Q: The target is a transmembrane regulator from Enterobacteriaceae, with this sequence: MSQNNYLIDKRVILDCERMTLSSAGESITISESERSLLIAFYEGLFKKDDLINYVWGRKGVVVSDASYYKLINQLRGSFDKIGLKAASVVTRPRVGVLLSVSIEPLSNEDQNTALPAVAETELSMVETRHNDTIISPTQGR

The starting design is a 79-residue minibinder: PSRKEMMEETELQTGNLENDFFNDVYRMVAEQLPESGLTAEQLFDKLFAEHFADFEAKLEVLAELYDKYLALEKAEQAQ

Here is the predicted structure of the unmutated complex.
Amino acid sequence: MSQNNYLIDKRVILDCERMTLSSAGESITISESERSLLIAFYEGLFKKDDLINYVWGRKGVVVSDASYYKLINQLRGSFDKIGLKAASVVTRPRVGVLLSVSIEPLSNEDQNTALPAVAETELSMVETRHNDTIISPTQGR
Amino acid sequence: PSRKEMMEETELQTGNLENDFFNDVYRMVAEQLPESGLTAEQLFDKLFAEHFADFEAKLEVLAELYDKYLALEKAEQAQ
Repeated sequence: MSQNNYLIDKRVILDCERMTLSSAGESITISESERSLLIAFYEGLFKKDDLINYVWGRKGVVVSDASYYKLINQLRGSFDKIGLKAASVVTRPRVGVLLSVSIEPLSNEDQNTALPAVAETELSMVETRHNDTIISPTQGR
Repeated sequence: PSRKEMMEETELQTGNLENDFFNDVYRMVAEQLPESGLTAEQLFDKLFAEHFADFEAKLEVLAELYDKYLALEKAEQAQ
């Protein structure tokens, strides 16, 4: 019932409990901070202070700017490993950091006959997403 | 190239600058750690802070360019 799985770029599954990104029979592990950052993007957060608060501040953890840039670098690396473009993690000068690709929740309604996340290849290719440009910012408005 | 393409290129360059700065500091940690007397985390934070002003100056150049393209785009839309 809880929201555990997210679909990134309509093809990569984030499994929040396992802390994995999965696509086409491949799977990689990501850190808890990377998971939190992806959810922060889904929630529409983009400003540096808001991202830091979501990932660390809400847990009572104080971090340096170095931790922030390390996290961004790590996420771009994880995107490369799973076949997403690292450039999909976009820095807009003085504005913040955002995804240029969609991130959307996978719901139980969209998985009437679907198996658990272990069958990620099937889920990553199924039409459980919509043309979502609202939460993952896109060019041209 | 169009102004939109220039803005997108500037975003890409900003991300590359961020990654390059992090990797440069990380490389310096690997080179200096044995003689530093610090933990890797302490040394990273020290070197990050020492080089942050130069990094920030480079970010500012890209930010000014980005603002310029954005302002030109708005001026054209106002016509």

Where do the two meet?

A: The target offers a helical stretch carrying Ala66, Tyr69, Lys70, Asn73 and Arg76, a strand from Val90 to Arg92, and the loop residues Pro93 and Arg94. Binder helix 1 lies against the strand, Asn73 and Arg76, while helix 2 covers Ala66, Tyr69 and the loop. All structures and outcomes here come from computation, and none is measured.

Q: Would you keep or drop a design with tyrosine in place of the binder's Phe55?

A: Drop it; predicted binding suffers relative to the baseline, meaning the best design so far. Phe55, in helix 2, rests against target Tyr69, whereas tyrosine hardly reaches it. Binder Phe22 picks up contact with Tyr69, but the added hydroxyl probably fits poorly between these rings.

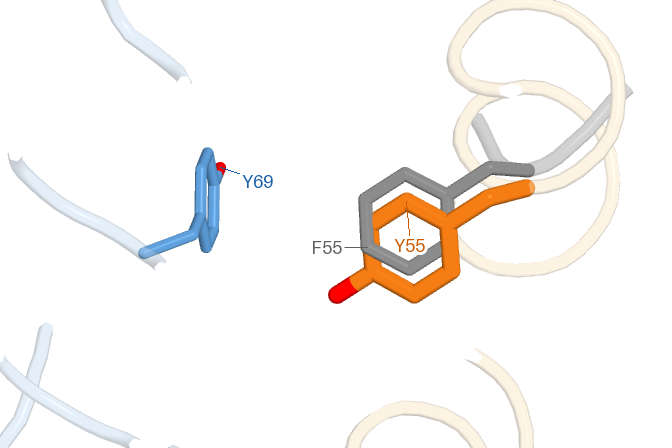
Tyrosine (orange) in place of binder Phe55 (gray), with target Tyr69 in blue. In every panel, a dashed line is a polar contact in that particular model; only those that persist from model to model count as bonds in the text.

Q: Should aspartate in place of binder Ala63 bind worse than the baseline?

A: Yes, far worse in the prediction. This small helix 2 residue sits against target Arg94. Aspartate might seem a natural partner for arginine, but the complex cannot be modelled reliably, so no contacts explain the result. There may be too little room for a larger, charged group.

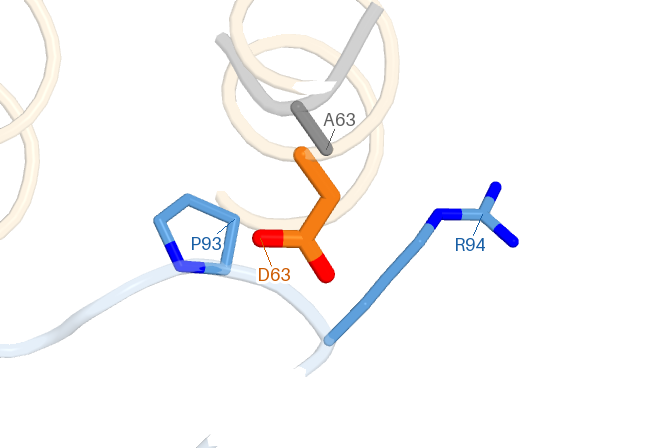
Aspartate in place of binder Ala63, with target Pro93 and Arg94.

Q: Does histidine in place of binder Glu11 leave binding unchanged?

A: No, predicted binding goes down. Glu11, in helix 1, lies against target Val90 and Arg92 and forms a salt bridge with the arginine. Histidine retains only Val90, and target Pro93 trades binder Tyr66 for Ala63. The missing charge pair is a likely cause.

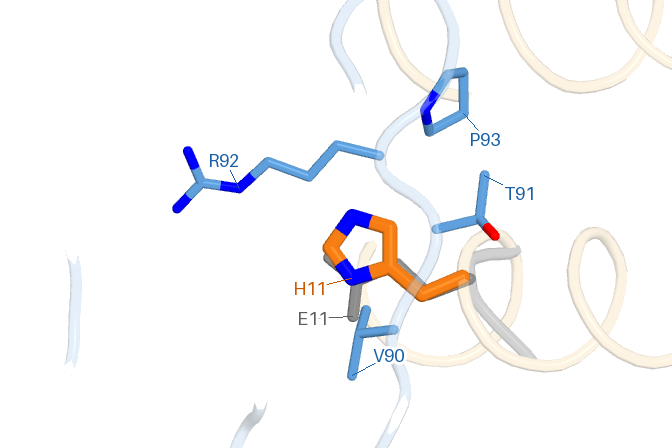
Histidine in place of binder Glu11, the old binder overlaid on the new pose, with target Val90, Thr91, Arg92 and Pro93.

Q: Does glutamine in place of binder Glu60 leave affinity intact?

A: Yes, predicted affinity is about the same, and the baseline stands. Glu60, in helix 2, makes a salt bridge with target Arg94, which neutral glutamine only grazes. That bridge seems dispensable, perhaps because binder Asp67 also pairs with Arg94.

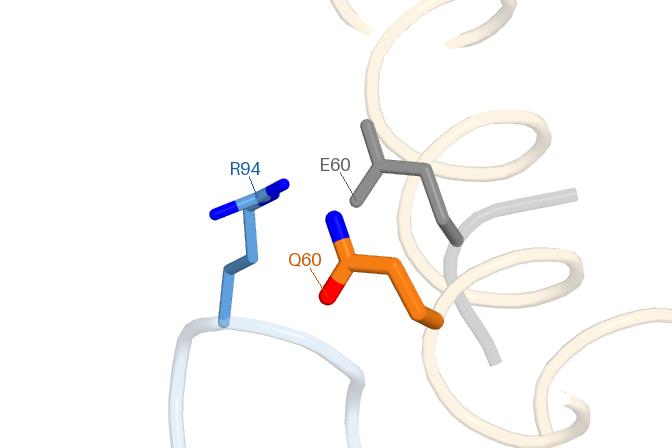
Glutamine in place of binder Glu60, with target Arg94.

Q: With histidine in place of its Thr14, would the binder hold on more firmly?

A: No, it is expected to hold less firmly. Both side chains reach from helix 1 to target Thr91 and Pro93, so the local contacts don't explain it. Farther away, binder Phe48 loses target Tyr69, suggesting that the bulkier ring shifts how the binder sits.

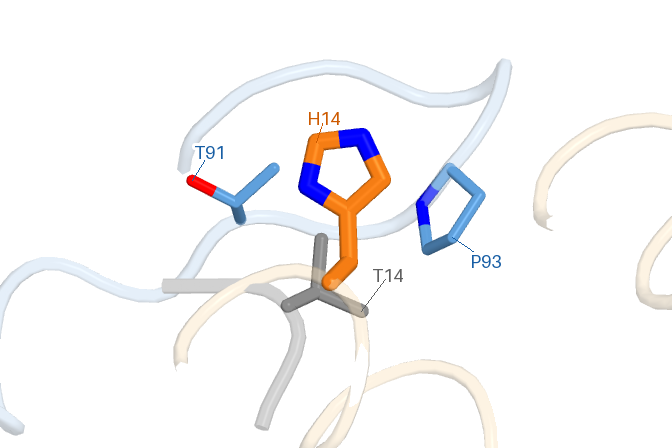
Histidine in place of binder Thr14, with target Thr91 and Pro93.

Q: Would you keep or drop leucine in place of binder Tyr66?

A: Drop it; modelled binding suffers. The helix 2 tyrosine leans on target Pro93, while leucine only brushes Pro93 and Arg92. Aromatic faces pair well with proline rings, and a new contact between binder Ala63 and Pro93 apparently cannot compensate.

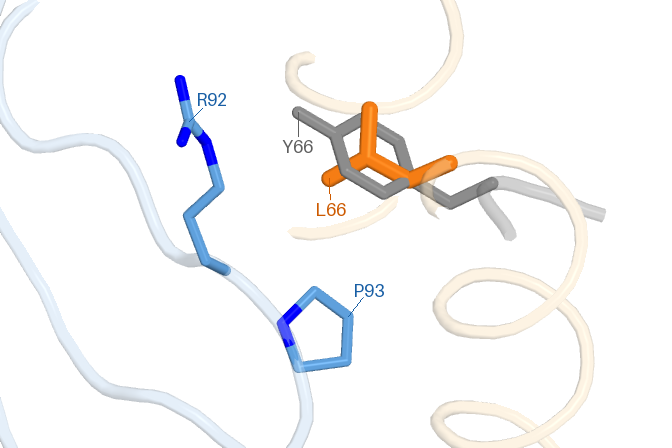
Leucine in place of binder Tyr66, with target Arg92 and Pro93.

Q: Should isoleucine in place of binder Glu60 bind worse than the baseline?

A: Yes, it is predicted to bind worse. The salt bridge to target Arg94 gives way to a glancing contact, and binder Ala63 gains target Pro93. Since glutamine loses the same bridge harmlessly, the cost more likely comes from putting a greasy, beta-branched residue at a polar helical position.

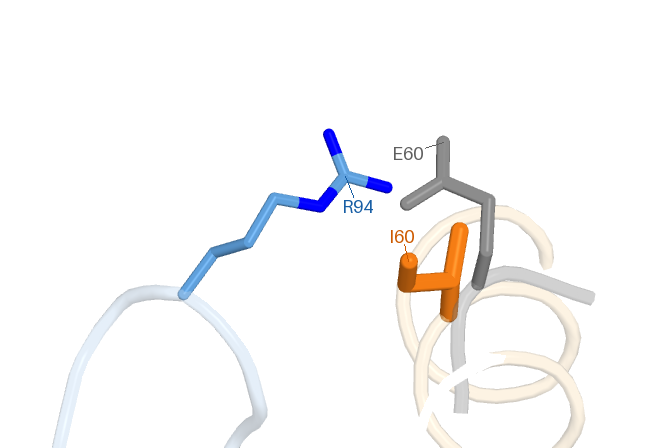
Isoleucine in place of binder Glu60, with target Arg94.

Q: Does alanine in place of binder Leu62 leave binding unchanged?

A: Yes, computed binding is essentially unchanged, so leucine stays. Either residue on helix 2 only skims target Pro93, so trimming the side chain presumably removes little that matters.

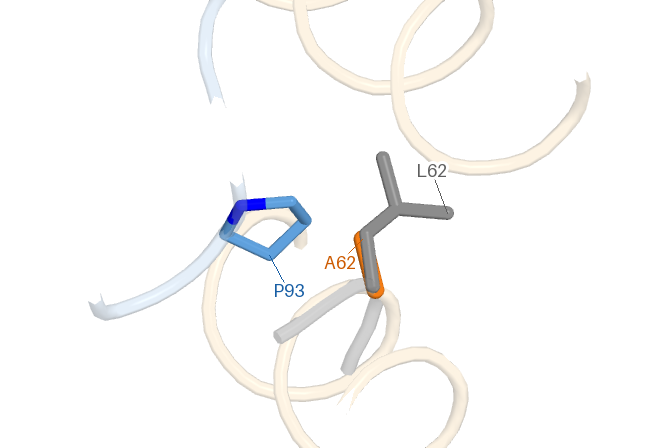
Alanine in place of binder Leu62, the old binder overlaid on the new pose, with target Pro93.

Q: Does glutamate in place of binder Asp45 leave affinity where it is?

A: No, predicted affinity rises greatly, and this design becomes the baseline. Asp45, in helix 2, has no lasting contact with the target, whereas glutamate hydrogen-bonds to Ser64 in a target loop. The charge is the same, so the extra methylene probably supplies the necessary reach.

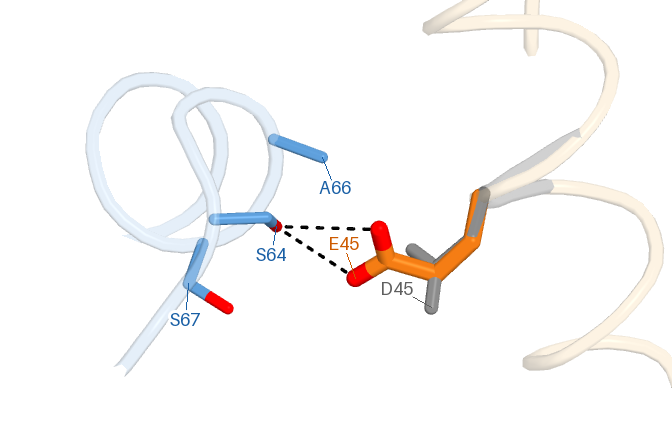
Glutamate in place of binder Asp45, the old binder overlaid on the new pose, with target Ser64, Ala66 and Ser67.

Q: With phenylalanine in place of its Leu12, would the binder hold on more firmly?

A: No, about as firmly in the prediction, and the edit is not carried forward. Leu12, in helix 1, scarcely meets target Ala87, while phenylalanine settles against it. Covering such a small side chain seems to add little.

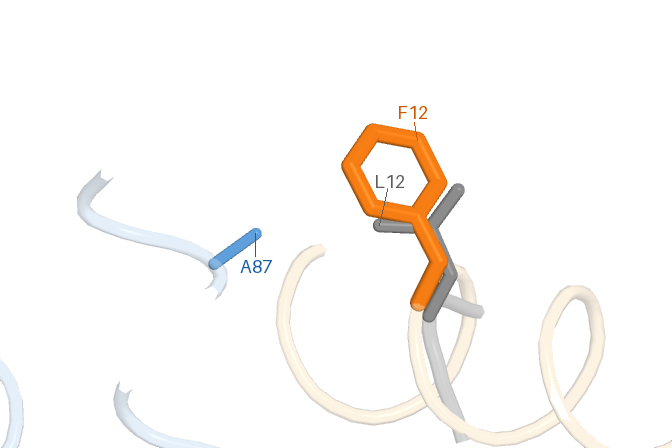
Phenylalanine in place of binder Leu12, with target Ala87.

Q: Would you keep or drop lysine in place of binder Leu59?

A: Keep it; predicted binding improves, and Lys59 joins Glu45 in the baseline. The helix 2 leucine makes only faint contact with target Tyr69, but lysine hydrogen-bonds to it. A long side chain with a polar tip plausibly suits the tyrosine's hydroxyl. Elsewhere, binder Phe44 gains target Ala66, and binder Thr14 loses target Pro93.

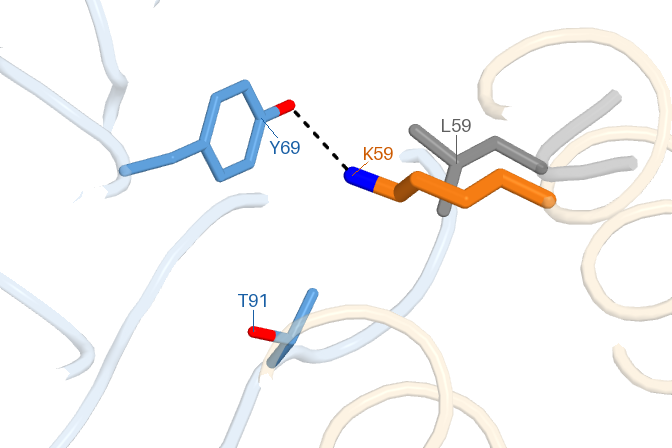
Lysine in place of binder Leu59, with target Tyr69 and Thr91.

Q: Should alanine in place of binder Glu45 bind worse than the baseline?

A: Yes, modelled binding is worse, so glutamate stays. Alanine gives up the hydrogen bond to target Ser64 and finds no stable contact instead. Together with the aspartate result, this suggests the position needs both length and a hydrogen-bonding tip.

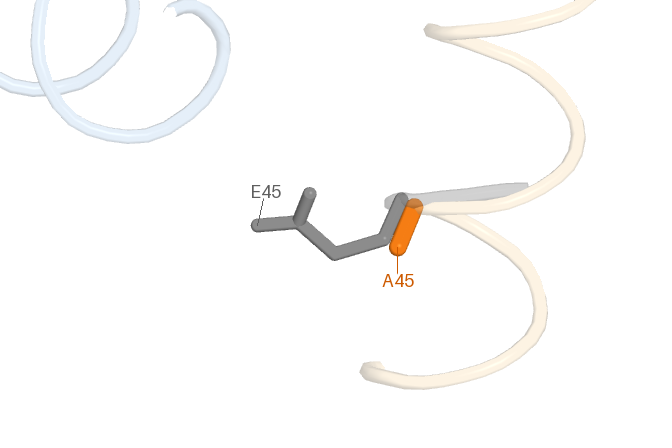
Alanine in place of binder Glu45, the old binder overlaid on the new pose, with no target residue near enough to draw.

Q: Does aspartate in place of binder Asn19 leave binding unchanged?

A: Yes, predicted binding stays about level, and asparagine remains. In the baseline, this helix 1 residue hydrogen-bonds to target Asn73 and Arg76. Aspartate keeps the first bond and makes a salt bridge with Arg76. The cost of pulling water away from a charge may cancel the added attraction.

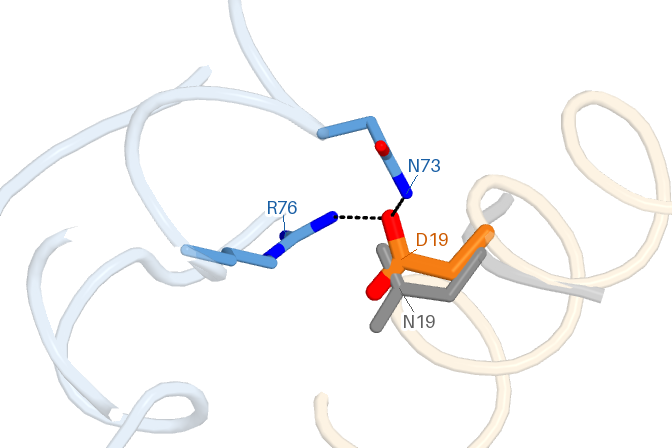
Aspartate in place of binder Asn19, with target Asn73 and Arg76.

Q: Does lysine in place of binder Glu11 leave affinity intact?

A: No, computed affinity drops sharply. Lysine still lies along target Val90 and Arg92, but the salt bridge is replaced by two neighbouring positive charges. Binder Tyr66 also loses the contact it has with Arg92 in the baseline. Repulsion probably compounds the loss of the bridge.

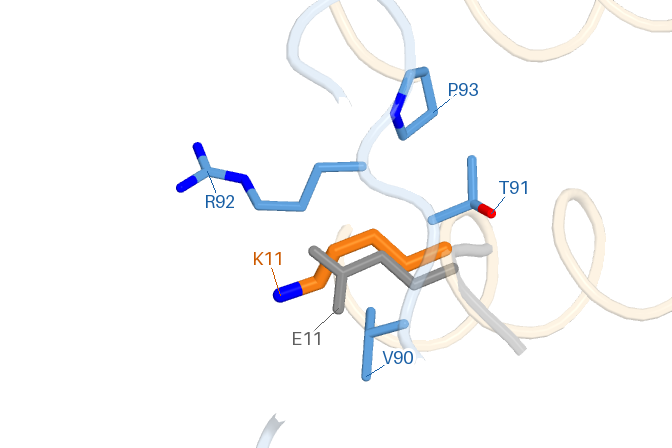
Lysine in place of binder Glu11, with target Val90, Thr91, Arg92 and Pro93.

Q: With valine in place of its Phe22, would the binder hold on more firmly?

A: Yes, it is predicted to hold more firmly, and Val22 enters the baseline. Phe22, in helix 1, touches target Lys70 and Asn73; valine keeps both and adds Tyr69. Binder Tyr26 and Phe44 also come against Lys70, so the smaller residue may let the surrounding surfaces fit more closely.

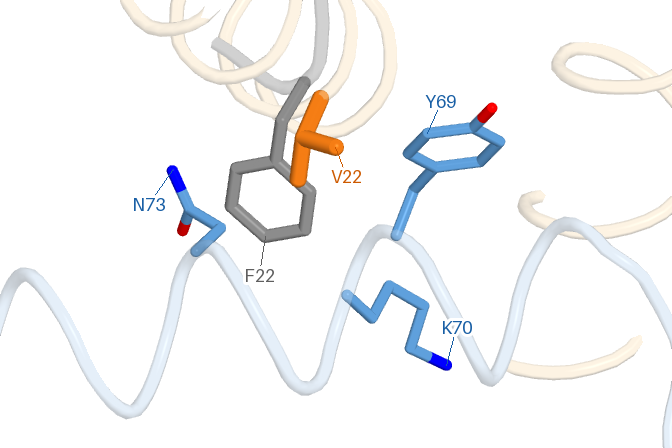
Valine in place of binder Phe22, with target Tyr69, Lys70 and Asn73.

Q: Would you keep or drop glycine in place of binder Glu11?

A: Drop it; predicted binding suffers badly. Without a side chain, the position loses its contacts with target Val90 and Arg92, salt bridge included, and binder Tyr66 also parts from Arg92. Glycine may loosen the helix too, but the lost bridge is what it shares with histidine and lysine.

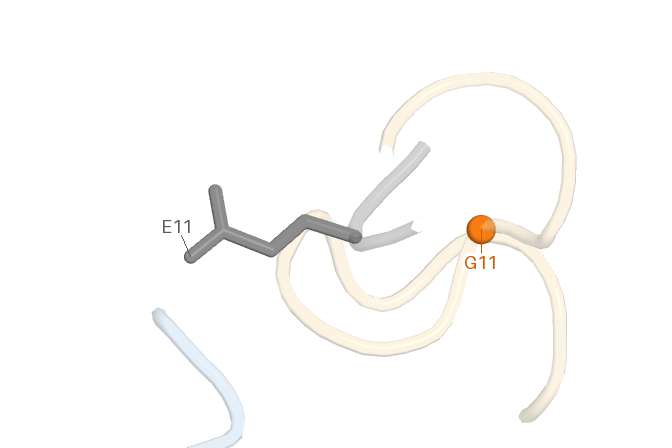
Glycine in place of binder Glu11, the old binder overlaid on the new pose, with no target residue near enough to draw.

Q: Which design ranks highest overall?

A: The one with glutamate in place of Asp45, lysine in place of Leu59 and valine in place of Phe22. It is predicted to bind far better than the start, with a confidently modelled interface.

Its sequence is: PSRKEMMEETELQTGNLENDFVNDVYRMVAEQLPESGLTAEQLFEKLFAEHFADFEAKKEVLAELYDKYLALEKAEQAQ

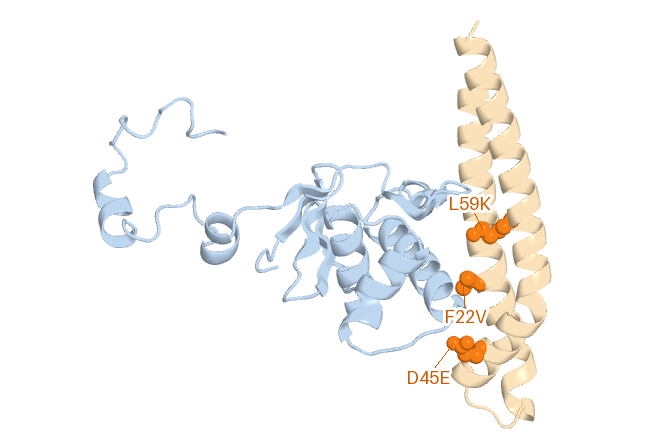
The whole final complex, with the target pale blue, the binder pale orange and side chains that differ from the start as orange spheres.

Q: What does this target want from a binder?

A: The predictions favor acidic residues facing the target's arginines, most clearly binder Glu11 at Arg92. Binder Glu18 and Asp67 pair with Arg76 and Arg94, though no edit tests them. Other charge pairs seem optional, since a neutral amide does about as well as an acid at binder positions 19 and 60. At position 45, they favor glutamate, which is long enough to reach target Ser64.

Around target Tyr69, the favored design places the binder rings Phe48, Phe52 and Phe55, a hydrogen bond from Lys59 and a compact valine at 22. It also keeps aromatic Tyr66 against target Pro93, small Ala63 against Arg94 and Thr14 against Thr91.

The predictions argue most strongly against lysine or glycine at binder position 11 and aspartate at 63. They also disfavor histidine at 11 or 14, a short side chain at 45, an added hydroxyl at 55, isoleucine at 60 and leucine at 66.